The target was a DUF2284 domain-containing protein from Archaea.

Target sequence: MVWEVQNNDVMIKKLKEVVIDHRSRAWCRLPYPGHPKGCPNYGKDETCPPKAPLLEEIAEPPFVLVAVKFDLEEHVKRMKERHPNWSDRKARCLLYWQKKVDKRLREICEKVASDMPNALILYKPEAHGVHVFETCRRAGLTLERNPKKVVWKVAIIGTKRNSSYQPK

Starting minibinder sequence: GLRYVIEIVDVYPDYDDYGGGKSYYAEVDAFVYDENGEQVNSMFAVVKIDPDKGVKVLVDEEDQDNPETLAVTRKYMQEWANQQ

In silico complex, binder last:
Amino acid sequence: MVWEVQNNDVMIKKLKEVVIDHRSRAWCRLPYPGHPKGCPNYGKDETCPPKAPLLEEIAEPPFVLVAVKFDLEEHVKRMKERHPNWSDRKARCLLYWQKKVDKRLREICEKVASDMPNALILYKPEAHGVHVFETCRRAGLTLERNPKKVVWKVAIIGTKRNSSYQPK
Amino acid sequence: GLRYVIEIVDVYPDYDDYGGGKSYYAEVDAFVYDENGEQVNSMFAVVKIDPDKGVKVLVDEEDQDNPETLAVTRKYMQEWANQQ
Repeated sequence: MVWEVQNNDVMIKKLKEVVIDHRSRAWCRLPYPGHPKGCPNYGKDETCPPKAPLLEEIAEPPFVLVAVKFDLEEHVKRMKERHPNWSDRKARCLLYWQKKVDKRLREICEKVASDMPNALILYKPEAHGVHVFETCRRAGLTLERNPKKVVWKVAIIGTKRNSSYQPK
Repeated sequence: GLRYVIEIVDVYPDYDDYGGGKSYYAEVDAFVYDENGEQVNSMFAVVKIDPDKGVKVLVDEEDQDNPETLAVTRKYMQEWANQQ
């Protein structure tokens, strides 16, 4: 059974389509805060390009989008209350919030997957050739590349095609 | 001298542990007071704790130039981790 839920903090939606663009695999190499040379794990394990298999090689429909919202603006306010002399940039430092959002995403995905037979959770859909921004837009969620107030973290859940592949 | 107050705000697993180990994180506030009891500095850190490799204090770029507060925080968190 697949859940479909949308509220202010969570979207769980069965996808009508997953948009594929193999160029999305190169996005793991782009710089981001805390990682000026891109993903430190590029090429190191099966969840990162070039080792990560394409979506169609490992999974089949139905696909479920799971997205969680993080109120970055509220985080920034709380950090500045505890540290009044901090700049806006420092309060937004990815190091200080990303892991908590990742934890919540994993918890929700594991709950959704427990209701699906042979589920496979993909926490890095772009590594598998998914055009995440367009897939989300078609599902009703517009992602920002450099969000300032609200951040959405996204995973895709499908059905295993090859049980030997187990992403972290 | 200066007085340091180290507060552990949160502790959580490393879901992306690429070494397959038992690493985890602690979120830590460090407050620094002078002899008059006035706060002269504060820092927030994410401390990576690896039972085999020890602790690594991760801070924003601006705070990396505060070696005394970092050293005190690292020492405190290493001692705390050894008791877990």

All structures and outcomes were computed rather than measured, each effect coming from a comparison of predicted interfaces.

The first trial made the replacement D60L in the starting design, which served as the template, the best design so far. The binder's loop residue Asp60 formed a salt bridge with target Arg89, lay against Lys90 and Tyr96, and shared a backbone hydrogen bond with Tyr96. The variant was predicted to bind far worse, and no reliable complex emerged. Leucine probably failed because it removed a negative charge from a basic patch.

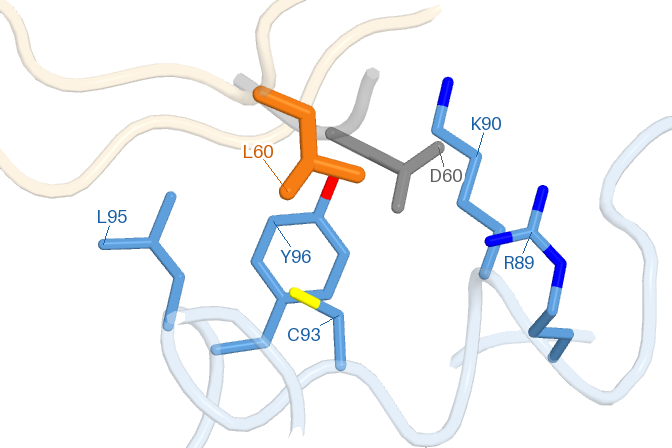
D60L near target Arg89, Lys90 and Tyr96, with the old side chain gray, the new one orange and target residues blue. Each close-up shows one of several predicted models, with close polar atoms joined by dashes; the description keeps to bonds found in a majority of the models.

Next, E62F replaced the binder's Glu62, which reached from the first helix to pair with target Arg89. Predicted binding was worse. Phe62 rested against the arginine, and binder Glu61 took over Asp60's salt bridge to it. Contact with a ring was apparently a poor substitute for charge pairing.

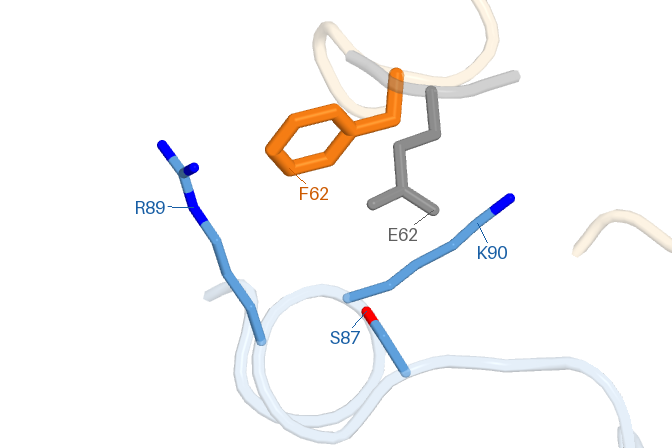
E62F beside target Ser87, Arg89 and Lys90.

D17L, Y18W and D29E were tried together. Binder loop residues Asp17 and Tyr18 grazed target Lys168, while Asp29, on the second strand, had a salt bridge to Arg82 and a hydrogen bond to His83. The combination was predicted to bind worse. Glu29 kept both bonds, Leu17 still skimmed Lys168, and Trp18 brushed Gln166 and Pro167. These contacts did not explain the decline.

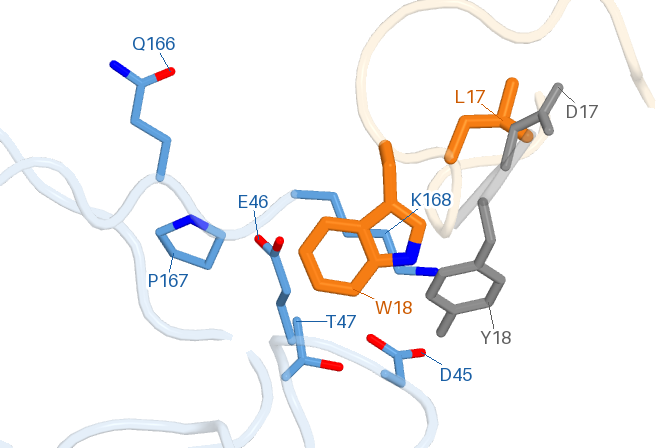
Y18W and D17L near target Gln166, Pro167 and Lys168, with the old binder superimposed on the new pose.

Another trial combined D16Y, E27Q and E62K. The binder's Asp16, Glu27 and Glu62 formed salt bridges with target Arg106, Lys100 and Arg89, respectively. The variant was expected to bind far worse and could not be placed with confidence. Removing acids from a basic interface and putting lysine opposite arginine plausibly turned attraction into repulsion, although the individual effects were unresolved.

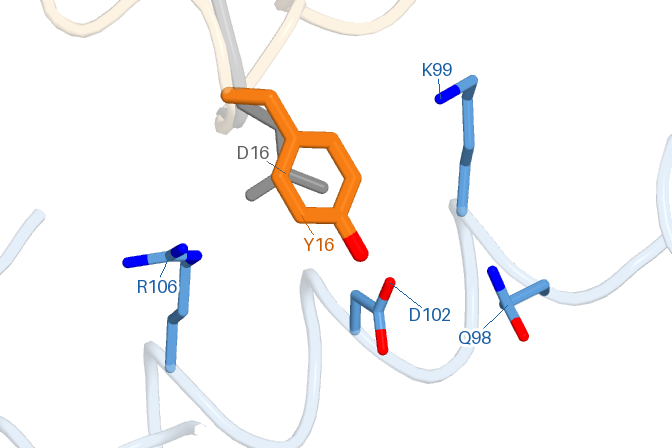
D16Y near target Lys99, Asp102 and Arg106, with the variant superimposed on the template's pose.

D16Y was then tested alone, at the first-strand position that paired with target Arg106. Predicted binding was essentially unchanged. Tyr16 made a hydrogen bond to target Asp102, perhaps offsetting the lost salt bridge. This pointed to E27Q, E62K or the combination as the source of the preceding loss.

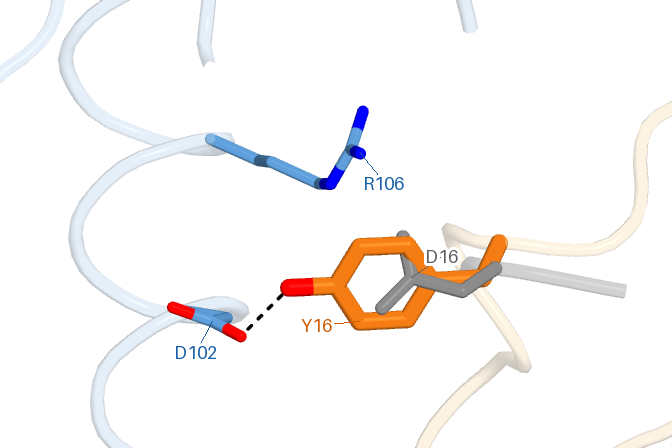
D16Y with target Asp102 and Arg106.

V46Y altered the binder's third strand, where Val46 sat against target Leu95 and Tyr96. The model predicted far worse binding and gave no dependable pose. Tyrosine may have been too bulky for the space, or its hydroxyl unsuited to a hydrophobic contact.

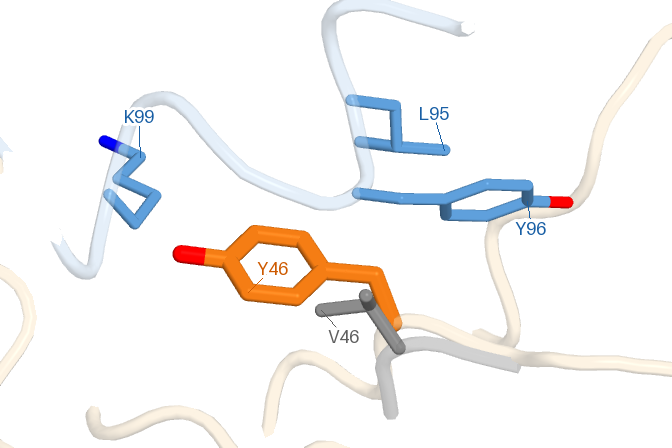
V46Y facing target Leu95, Tyr96 and Lys99.

The following trial grouped Y12F, D17T and E27L. Binder Tyr12 leaned on target Lys99, Asp17 grazed Lys168, and Glu27 paired with Lys100. This design was predicted to bind worse. Phe12 touched Lys99 and Lys103, but Thr17 and Leu27 found no lasting partner, and Asp16 lost its salt bridge. Losing Glu27's charge was a plausible cause, though it was not isolated.

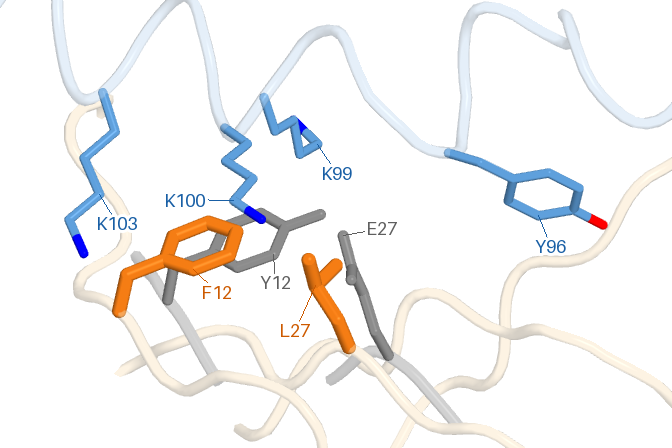
Y12F and E27L near target Tyr96, Lys99, Lys100 and Lys103.

D17S changed only the binder loop residue that skimmed target Lys168. The variant was expected to bind about as well as the template. Ser17 had no persistent target contact, while binder Asp60 gained one with Cys93. Asp17 apparently contributed little, suggesting that the earlier groups involving it had suffered mainly from their other replacements.

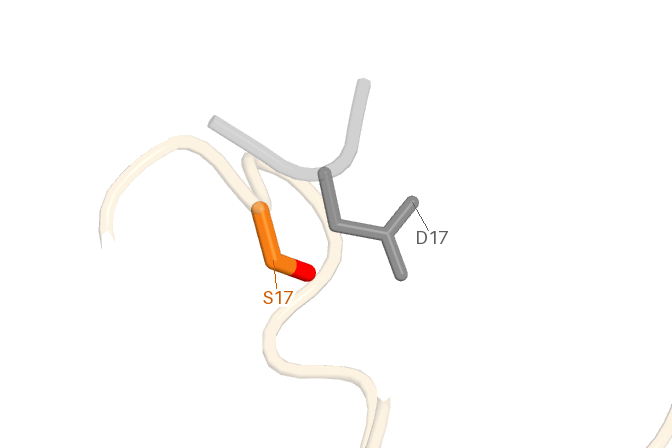
D17S, with no target residue close enough to be drawn.

In D29M, methionine replaced the binder aspartate that bonded to target Arg82 and His83. Far worse binding was predicted, with no credible arrangement of the two chains. Unlike the glutamate tried earlier, methionine offered neither a charge nor a strong hydrogen bond acceptor, which likely accounted for the loss.

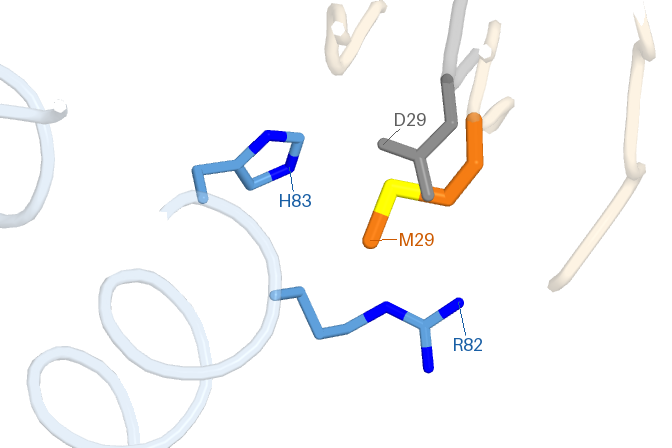
D29M opposite target Arg82 and His83.

V46F returned to the binder valine lying against target Leu95 and Tyr96. It was predicted to bind far worse, and its placement was uncertain. Because phenylalanine fared like tyrosine without having a hydroxyl, ring bulk became the likelier explanation for both.

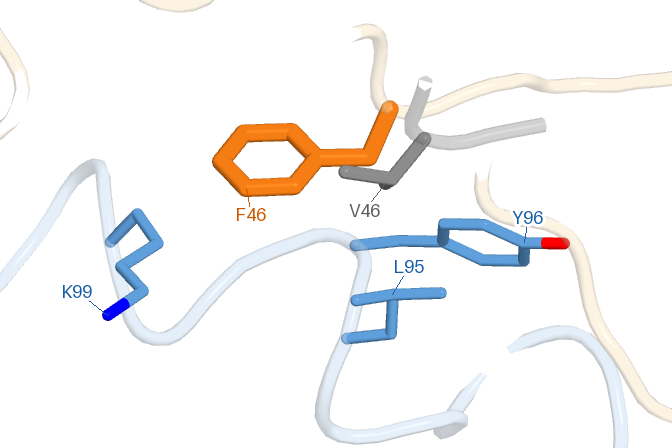
V46F facing target Leu95, Tyr96 and Lys99.

P13S, M43L and E68D came next. Binder Pro13, on the first strand, and Glu68, in the second helix, had no steady target contacts, while Met43, on the third strand, grazed target His83. The variant was predicted to bind better and became the template, carrying all three replacements forward. Ser13 made a backbone hydrogen bond with Lys103, Leu43 brushed His83 and Trp86, and Asp68 still had no partner. Binder Asp14 now lay against Lys99 and took over the Arg106 salt bridge from Asp16, while Tyr15 left Lys103 and Arg106, and Asp60 touched Cys93. Removing proline may have let the strand settle differently, but no single replacement could be credited.

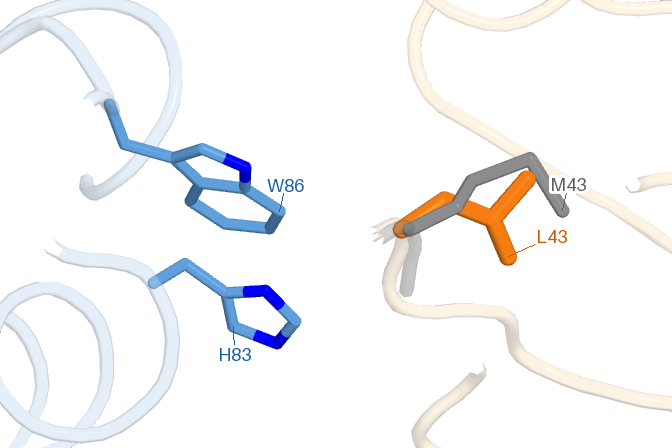
M43L near target His83 and Trp86.

Y12W, S13P and Y25D were applied to this template, in which binder Tyr12 rested on target Lys100, Ser13 bonded to Lys103, and Tyr25, on the second strand, lay against Lys99. Binding was predicted to be worse. Trp12 touched Lys100 and Lys103, and Asp25 paired with Lys99, but Pro13 made no stable contact and Asp14 lost Lys99 and Arg106. Binder Lys48 also came near the like-charged Lys99. Restoring proline may have undone the strand's rearrangement, although the other replacements could have contributed.

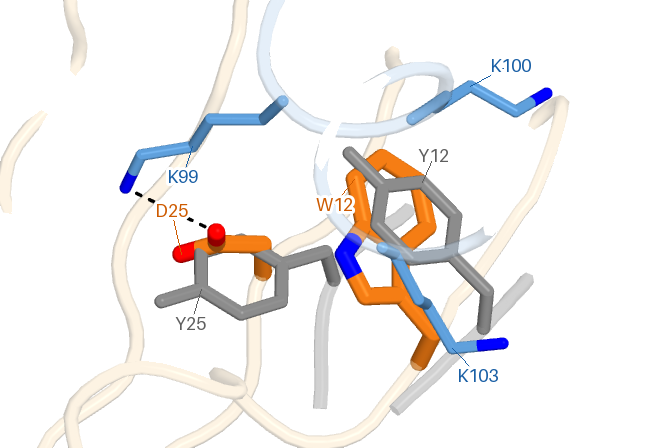
Y12W and Y25D beside target Lys99, Lys100 and Lys103.

F31I replaced the binder's second-strand phenylalanine, whose ring lay against target His83. The prediction was for far worse binding. Ile31 only skimmed Arg82, and binder Val46 lost contact with Leu95. A shorter, branched side chain probably could not cover the histidine as a flat ring did.

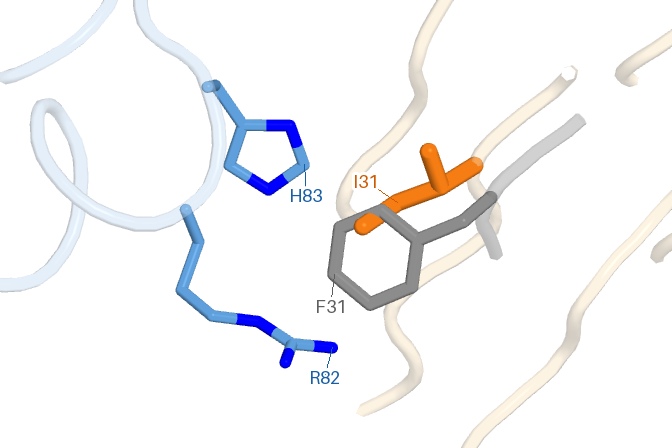
F31I next to target Arg82 and His83.

F44M changed the binder's third strand where Phe44 nestled among target Met79, His83, Trp86 and Tyr96, with a backbone hydrogen bond to Tyr96. This variant was predicted to bind better and became the template. Met44 kept all those interactions except the one with His83, and binder Phe31 gained contact with Arg82. Flexible methionine may have fitted this hydrophobic site more comfortably than a rigid ring.

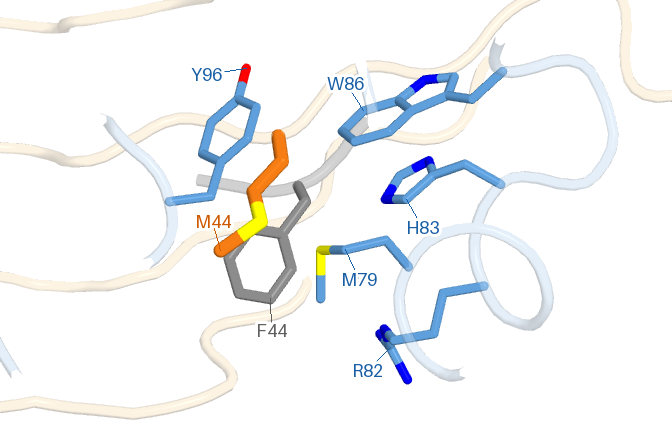
F44M among target Met79, Arg82, His83, Trp86 and Tyr96.

L58S replaced the binder's fourth-strand leucine, which touched target Leu95. Predicted binding stayed about the same, so the template was retained. Ser58 still reached Leu95; elsewhere, binder Val9 met Arg82 while Glu7 lost its salt bridge to that residue. A large hydrophobic side chain seemed unnecessary at position 58.

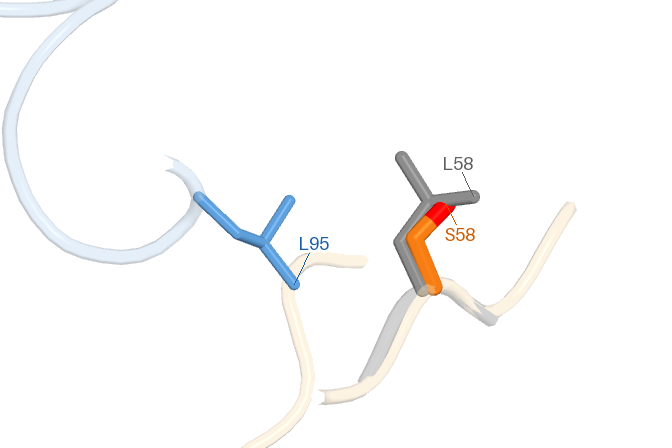
L58S beside target Leu95.

The best design overall carried P13S, M43L, F44M and E68D. It was predicted to bind far better than the starting design, with a confidently modelled interface.

Final sequence: GLRYVIEIVDVYSDYDDYGGGKSYYAEVDAFVYDENGEQVNSLMAVVKIDPDKGVKVLVDEEDQDNPDTLAVTRKYMQEWANQQ

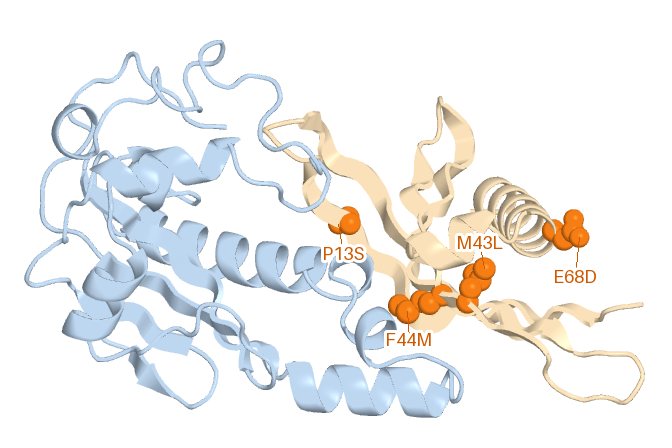
The final complex, with the target pale blue, the binder pale orange and side chains differing from the start shown as orange spheres.

Taken together, the predictions favored acidic binder residues facing the target's basic side chains, around a closely fitted hydrophobic center. Single replacements supported Asp29 opposite target Arg82 and His83, and Asp60 and Glu62 opposite Arg89 and Lys90. Support for Glu27 against Lys100, and for Ser13 with Asp14 reaching Arg106, came only from grouped replacements.

At the center, the predictions preferred an aromatic ring at binder position 31 against target His83, methionine at 44 among Met79, Trp86 and Tyr96, and compact valine at 46 against Leu95. Positions 16, 17 and 58 tolerated the single replacements tried. The changes to avoid were hydrophobic substitutes for the key acids, aromatic bulk at 46, loss of the ring at 31 and, less certainly, proline at 13 or a positive charge at 62.